# An antibody Fv against the strands of an ACT domain

A glutamate on one of the target's strands stood out in the starting model, held by an arginine, a phenylalanine and a glycine backbone from the antibody's heavy chain. The target was an ACT domain-containing protein from Gudongella.

Target sequence: MTKTLHAMVKNGPESLMRITGLMKRRGCEVKSLRLELDEDSSMSTLVITLGANDDEMDNIIMQMRRFQDVFQLIEKYN

Starting Fv: VH: DVQLQESGPSLVKPSQTLSLTCSVTGDSVSRRGWSWIRKFPGNRLEYMGYVLFDGFTYYNPSLKSRISITRDTSKNQYYLDLNSVTTEDTATYYCANFFGKYWGQGTLVTVSA VL: DIVLTQSPATLSVTPGNSVSLSCRASQSVSILLHWYQQKSHESPRLLIKYASTLVSGIPSRFSGSGSGTDFTLSINSVETEDFGMYFCQQFALLSNTFGGGTKLEIK

The two are predicted to dock like this:
């Protein structure tokens, strides 16, 4: 399945290393990824589109929510 | 050097649609998230909604059935449409970037018969 | 809905004294809280982002603290240009609200 996630993340580049590492370990496909960095801070808005089977998608999302650098995560695509 | 400027009518009749434009200079409208905020008489601020750089939108639940935020990358503008206005929609309307650093000067819109 | 409650509603201070303004959230917003100043006939001016990060160009007499539900904006040695309205704003991605404001006025 494919899902687009929206998140607020701290330390964007370092968070991306952890997120993409998780996806490689789980066999998840990263279809697209983009950040908008906030000036004068280390915060970013992350938009990531993932491909995985249904069970792995839920596990990946749950693990992403546990990262200390991920403050909010939305599963919905508008 | 991002700059924002609101434009649109200063007077709108009840039941009509309030339509405002935010003109952006200094960056592409598709590269950032953008918001609309309004200030009522009495100094109360209300966050109306945002659009992120990928087109994802959030609308304040109190406005959800009436509000739309859209973009036009060729004009480097984004827009507010607020349907079915009443006198309680009289406010100063601001456009701003999502992160809150850059704001327009604001435009007063009066809803009156 | 996340409600931000600012107190006091009005704060009178003699220039040179220090003040603290409170913003309380009805549920946790982590550090995703901004503070703004708004003077009459002006747009809001961002002072503090993410609870405690001072915005470039804002005087160092301004500082912010807190996380979760309780947040404080502090102004050390208030100057005459500091009088006006102060608002907190929080944003969870499915919620984005302002507090009711604190008016800072000369005593």
């Amino acid at each position: 399945m494919t899902k687009t996630l929206h998140a607020m993340v701290k330390n964007g580049p370092e968070s991306l290393m952890r997120i993409t590492g998780l996806m490689k370990r789980r066999g998840c496909e990263v279809k697209s990824l983009r950040l908008e960095l906030d000036e004068d801070s280390s915060m970013s808005t992350l938009v990531i589109t993932l491909g995985a089977n249904d069970d792995e998608m839920d596990n990946i999302i749950m693990q992403m929510r546990r990262f200390q650098d991920v403050f909010q995560l939305i599963e919905k695509y508008n | 050097d991002v700059q924002l400027q609101e434009s649109g009518p200063s007077l709108v009749k009840p039941s009509q649609t309030l339509s405002l434009t935010c003109s952006v200079t200094g960056d592409s409208v598709s590269r950032r998230g953008w918001s609309w905020i309004r200030k009522f008489p009495g100094n109360r601020l209300e966050y109306m909604g945002y659009v992120l750089f990928d087109g994802f939108t959030y609308y304040n639940p109190s406005l959800k059935s009436r509000i739309s935020i859209t973009r036009d990358t060729s004009k480097n503008q984004y827009y507010l449409d607020l349907n079915s206005v009443t006198t309680e929609d009289t406010a100063t309307y601001y456009c701003a970037n999502f992160f809150g650093k850059y704001w327009g000067q604001g435009t007063l819109v009066t809803v009156s018969a | 809905d996340i409600v931000l409650t600012q107190s006091p509603a009005t704060l009178s201070v003699t220039p040179g004294n220090s003040v603290s303004l409170s913003c309380r959230a009805s549920q946790s917003v982590s550090i995703l809280l901004h503070w703004y100043q708004q003077k009459s006939h002006e747009s809001p001016r961002l002072l503090i982002k993410y609870a405690s990060t001072l915005v470039s160009g804002i005087p160092s007499r301004f500082s912010g603290s807190g996380s979760g539900t309780d947040f404080t904006l502090s102004i050390n040695s208030v100057e005459t240009e500091d009088f006006g309205m102060y608002f907190c704003q929080q944003f969870a991605l499915l919620s984005n609200t302002f507090g009711g404001g604190t008016k800072l006025e000369i005593k």

All structures and binding effects described here were computed, and none was measured. Numbering runs sequentially along each chain, and antibody residues are marked heavy or light.

## The heavy loops at target Glu36 and the light CDR3

Trial 1, heavy G33N, was strongly disfavored by the calculation. The backbone of heavy Gly33 had hydrogen-bonded to target Glu36. The variant could not be placed reliably, so a lack of room for a side chain is only an inference.

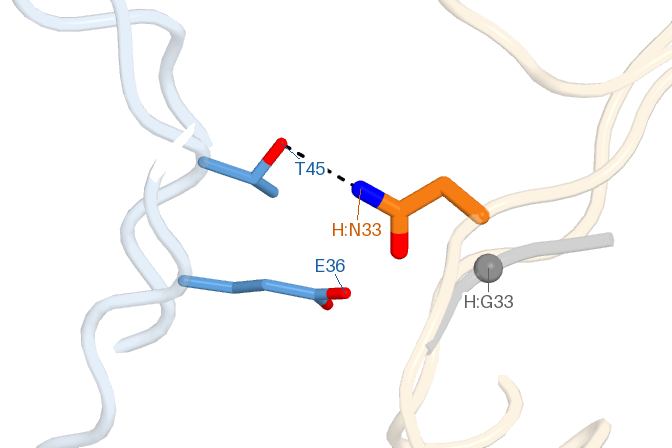
Heavy G33N beside target Glu36 and Thr45, with the old side chain gray, the new one orange and target residues blue. Throughout, dashed lines are the polar contacts of just the one model drawn; only those that persist from model to model count as bonds in the text.

Trial 2, heavy R32G + heavy F53V + light L93I, was expected to reduce affinity greatly. Heavy Arg32 had formed a salt bridge with target Glu39, heavy Phe53 had covered target Arg34, Leu35, Glu36, Thr45 and Val47, and light Leu93 had rested against target His6, Ala7, Met8 and Ile74. No dependable complex emerged, and the mutations' effects could not be separated.

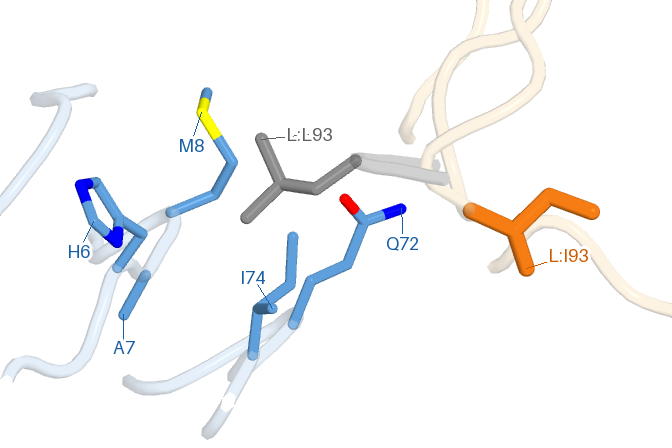
Light L93I laid onto the earlier design's pose, with target His6, Ala7, Met8, Gln72 and Ile74.

In trial 3, the calculation disfavored light L93S. Serine kept the backbone hydrogen bond to target Gln72 but lost all of leucine's packing. Light Ile31 and Leu32 also came away from target Phe71 and Gln72, suggesting that the hydrophobic side chain had helped seat the neighboring loop.

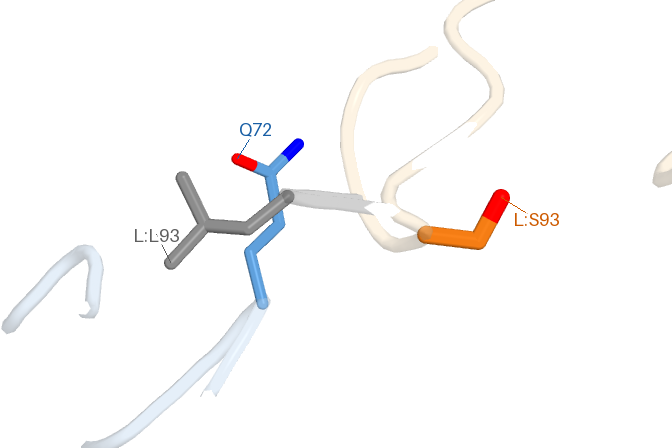
Light L93S near target Gln72, with the old binder laid onto the new pose.

Trial 4 combined heavy F53E + heavy Y102K + light S56H and was strongly disfavored. Heavy Tyr102 had hydrogen-bonded to target Glu39, while light Ser56 had only grazed target Asp40. The new binding geometry was uncertain, but a carboxylate at heavy position 53 would plausibly sit badly between target Glu36 and Val47.

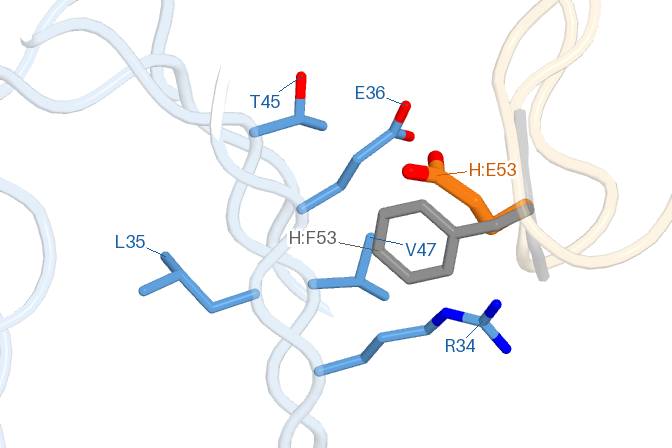
Heavy F53E with target Arg34, Leu35, Glu36, Thr45 and Val47.

## Around target Met8 and His6

Trial 5, heavy S30Q + light T53G + light F91H, was favored by the calculation and replaced the start as the best design so far. Heavy Gln30 brushed target Arg34 as serine had, light Gly53 gave up a faint contact with target Asp40, and light His91 touched target Met8 less than phenylalanine had.

Elsewhere, heavy Phe98 gained packing on target Thr45 and heavy Phe99 on target Ser44, while light Tyr50 lost its hydrogen bond to target Asp38. The mutated residues' own contacts did not explain the gain, which may have come from a better-seated heavy CDR3.

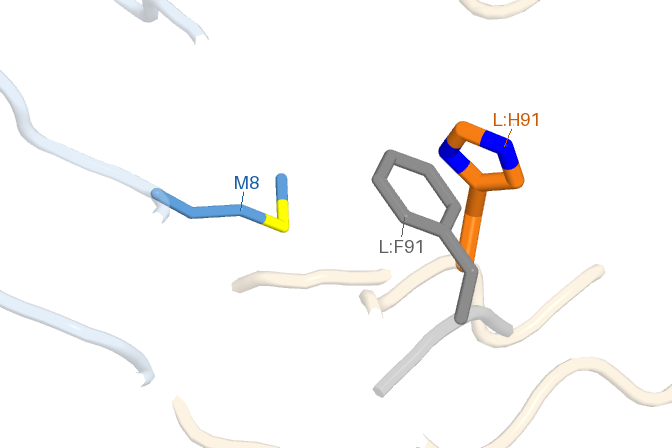
Light F91H next to target Met8.

For trial 6, heavy L52I + heavy F56Y + light L32I + light Y50L, a large reduction in affinity was expected. Heavy Leu52 had skimmed target His6, and heavy Phe56 had lain on target His6, Ile74 and Lys76. Light Leu32 had met target Phe71, and light Tyr50 had covered target Met8, Ser41 and Met43. Without a trustworthy model of the variant, the cause stayed open.

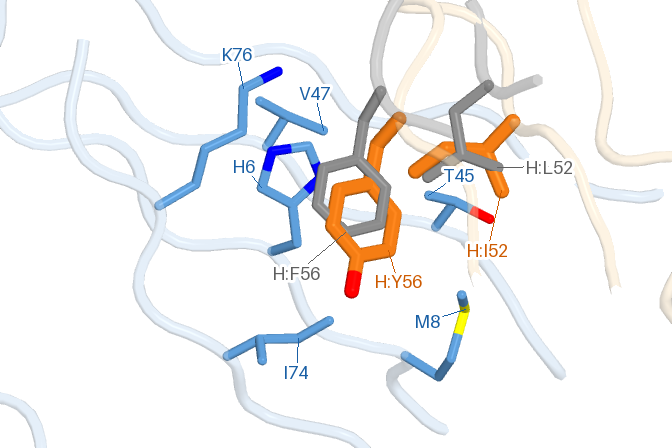
Heavy F56Y + heavy L52I among target His6, Met8, Val47, Ile74 and Lys76.

Trial 7, heavy R31N + heavy D54K + light S30R + light L32Y, was heavily disfavored. Heavy Lys54 still reached target Val47 but lost aspartate's hydrogen bond and packing with target His6. Heavy Asn31 stayed peripheral, light Arg30 bonded to the backbone of target Phe71, and light Tyr32 added target Met43. These gains apparently could not offset the losses, which included heavy Phe53 leaving target Leu35.

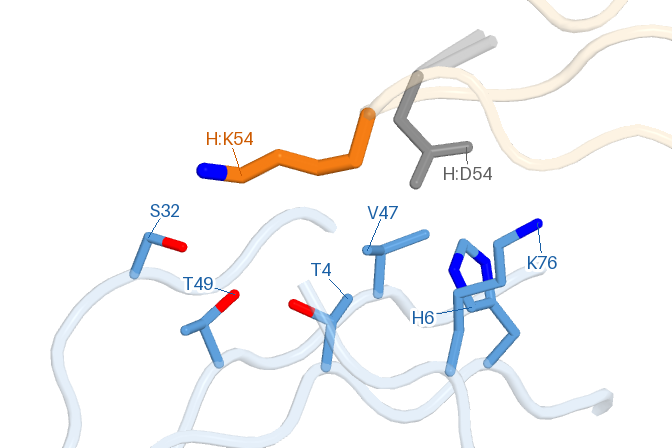
Heavy D54K with target His6, Val47 and Lys76.

## The target strand from Arg34 to Asp38

The calculation strongly disfavored trial 8, heavy F53Y. Tyrosine stayed on target Arg34 and Val47 but lost Leu35 and Glu36. Only a hydroxyl had been added, which suggested that this patch poorly accommodated a polar tip on the ring.

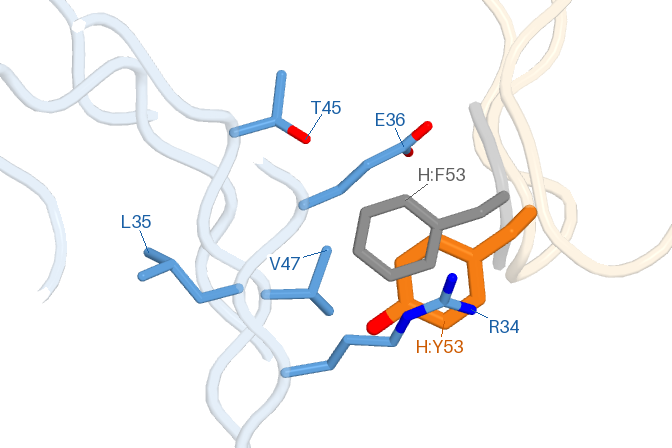
Heavy F53Y against target Arg34, Leu35, Glu36 and Val47.

Trial 9, heavy R32H + heavy F56Y + light Y50L, was expected to reduce affinity. Heavy His32 traded the salt bridge with target Glu39 for hydrogen bonds to target Glu36 and the Leu37 backbone. Heavy Tyr56 kept phenylalanine's partners, while light Leu50 exchanged target Met8 and Ser41 for Phe71. Heavy Gly33 lost its bond to target Glu36 and heavy Phe53 left target Leu35, so the new contacts may have displaced better ones.

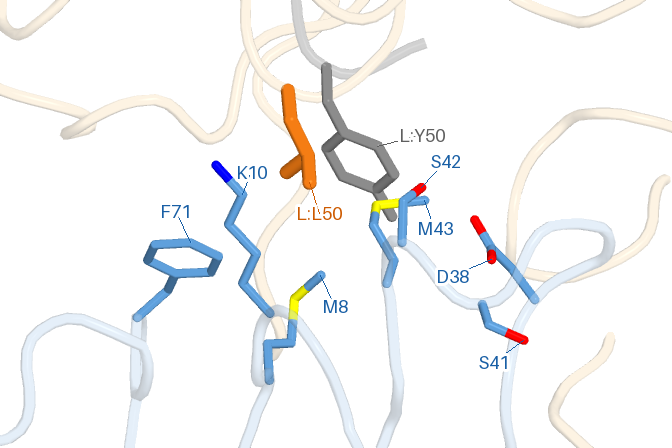
Light Y50L amid target Met8, Ser41, Met43 and Phe71.

## Target Gln72 and Val47, across the site from each other

Trial 10, light A92G, was expected to enhance affinity and was carried forward. Alanine had packed against target Gln72, whereas glycine only grazed it and target Met8. Light Leu93 also stopped packing on target Gln72. No added contact explained the gain, though removing the methyl may have let the loop relax.

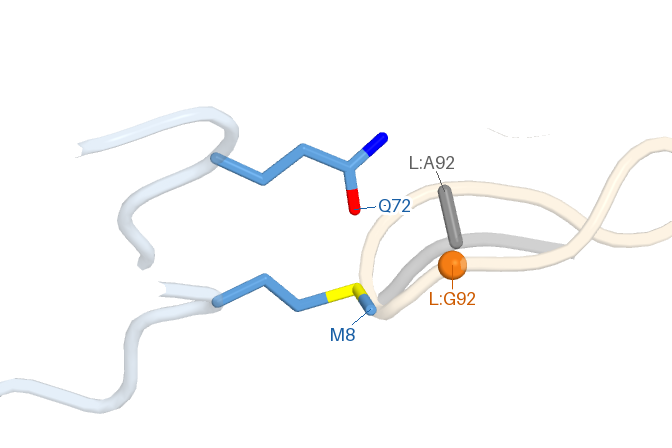
Light A92G beside target Met8 and Gln72.

Heavy F53W, in trial 11, was disfavored by the calculation. Tryptophan reached target Thr45 but lost Leu35. Heavy Arg32 switched its salt bridge from target Glu39 to Glu36 and approached the like-charged target Arg34, while heavy Gly33 lost its hydrogen bond. The larger ring seemed to push its neighbors out of place.

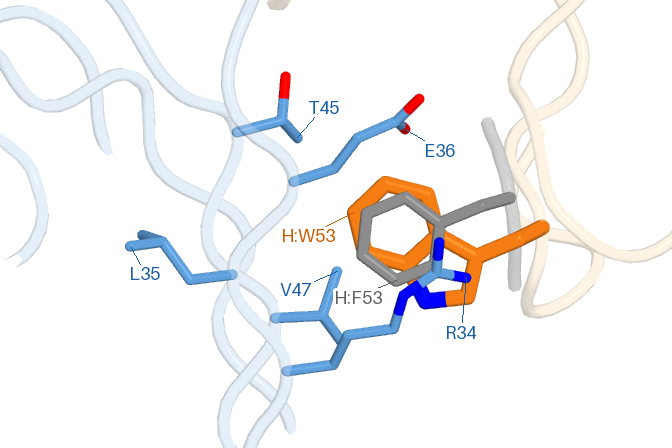
Heavy F53W with target Arg34, Leu35, Glu36, Thr45 and Val47.

Trial 12, heavy Y102W + light I31V + light L32R + light L94H, was expected to reduce affinity sharply. Heavy Trp102 lost the hydrogen bond to target Glu39, and neither light Val31 nor light Arg32 kept the packing on target Phe71. Light His94 still lay against target Gln72 and Ile74 but lacked leucine's backbone bond to the former. Any of these losses could have contributed.

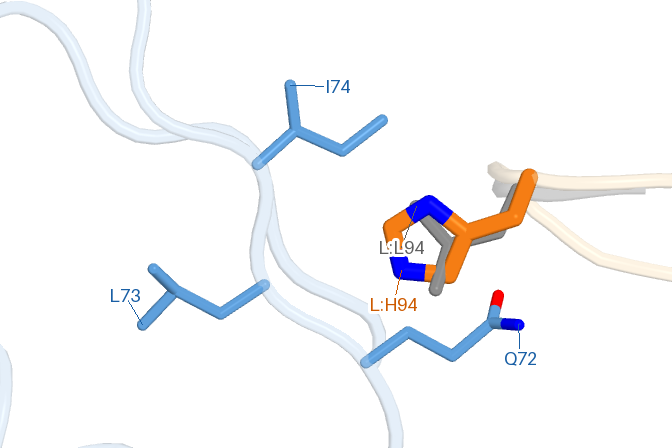
Light L94H near target Gln72, Leu73 and Ile74.

In trial 13, heavy D54N + heavy F56V + light G92A was disfavored. Heavy Asn54 preserved the hydrogen bond to target His6, but heavy Val56 left target His6, Ile74 and Lys76 for Tyr77. Light Ala92 undid the previous gain's mutation, and light Leu94 lost its backbone bond to target Gln72. Both the missing ring and the restored methyl were plausible causes.

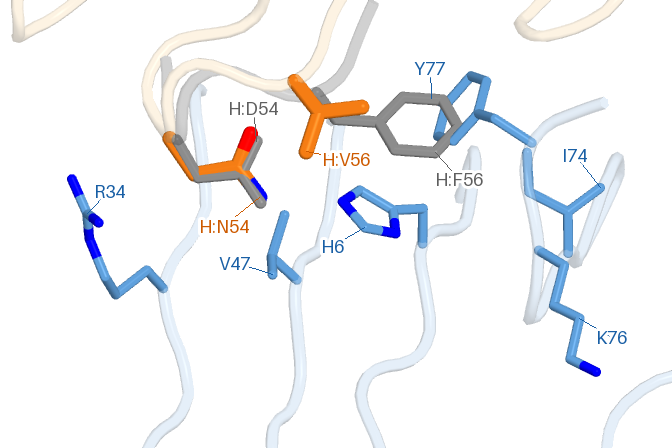
Heavy F56V + heavy D54N with target His6, Val47, Ile74, Lys76 and Tyr77.

Trial 14 introduced heavy F53I + heavy F99N + light S30T, and the calculation disfavored it. Heavy Ile53 missed target Leu35, as tyrosine and tryptophan had. Heavy Asn99 kept target Asp38 but lost Glu36 and Ser44, while light Thr30 remained at the fringe of target Phe71. The smaller heavy-chain residues probably covered the strands less well than the flat rings.

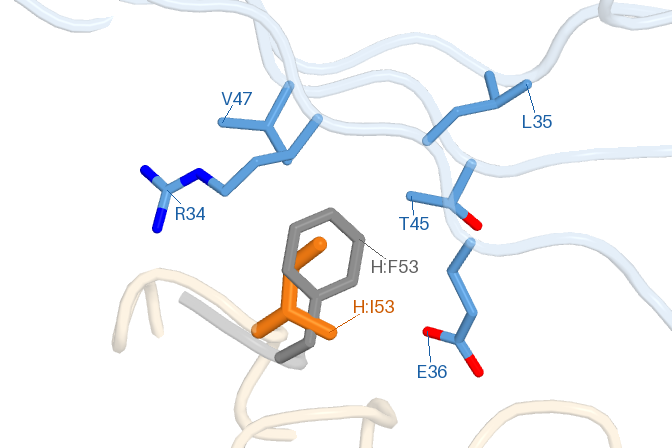
Heavy F53I beside target Arg34, Leu35, Glu36 and Val47.

## The acidic edge around target Asp40

Trial 15, heavy R32K + heavy Y58G + light K49A + light G53T, was favored by the calculation and was kept. Heavy Lys32 stayed on target Glu36 without the salt bridge to Glu39, and heavy position 58 had no stable contact before or after. Light Ala49 gave up lysine's salt bridge with target Asp38 and its packing there and on Asp40. The restored light Thr53 settled against target Ser41.

Heavy Phe99 also gained target Met43, while heavy Tyr102 left target Glu39. Closer packing may have outweighed the salt bridges, which often contribute little when exposed to water, but no mutation was tested alone.

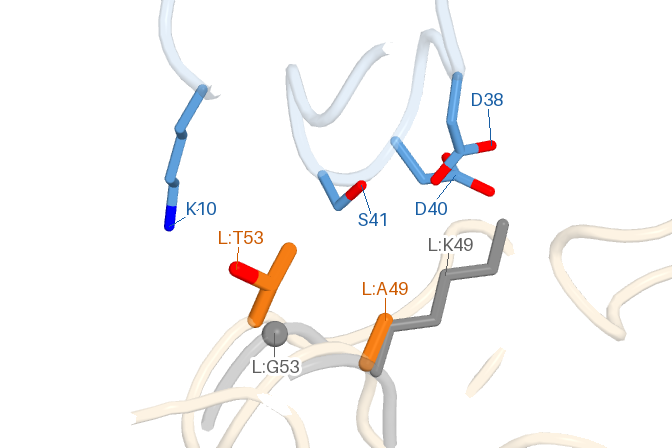
Light K49A + light G53T with target Lys10, Asp38, Asp40 and Ser41.

## The whole interface

The design from trial 15 was the best overall and was expected to enhance affinity greatly over the start, with a confidently predicted interface. It carried heavy S30Q + R32K + Y58G and light K49A + F91H + A92G.

Final Fv: VH: DVQLQESGPSLVKPSQTLSLTCSVTGDSVQRKGWSWIRKFPGNRLEYMGYVLFDGFTGYNPSLKSRISITRDTSKNQYYLDLNSVTTEDTATYYCANFFGKYWGQGTLVTVSA VL: DIVLTQSPATLSVTPGNSVSLSCRASQSVSILLHWYQQKSHESPRLLIAYASTLVSGIPSRFSGSGSGTDFTLSINSVETEDFGMYFCQQHGLLSNTFGGGTKLEIK

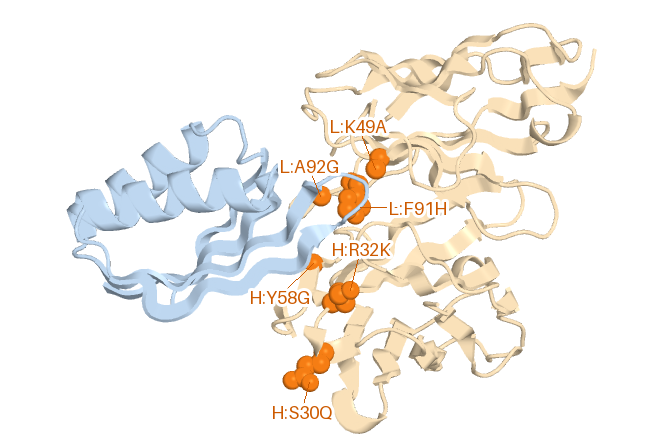
The final complex, with the target pale blue, the binder pale orange and side chains that differ from the start as orange spheres.

The predictions favored hydrophobic cover across the target's strands. Single mutations gave the clearest support for phenylalanine at heavy 53, spanning target Arg34 to Glu36 and Val47, and for leucine over serine at light 93, on target His6 to Met8 and Ile74. They also favored glycine at light 92 and at heavy 33, whose backbone bonded to target Glu36.

Less directly, combined mutations pointed to aromatic rings at heavy 56, heavy 99 and light 50, aliphatic side chains at light 31, 32 and 94, and a short hydrogen-bonding partner for target His6 at heavy 54. Salt bridges to target Asp38 and Glu39 appeared dispensable, although heavy Lys101 kept one with target Asp40.

The calculations argued against resizing heavy Phe53 or making it polar, adding side chains at the two glycines, and trading established packing for new polar contacts.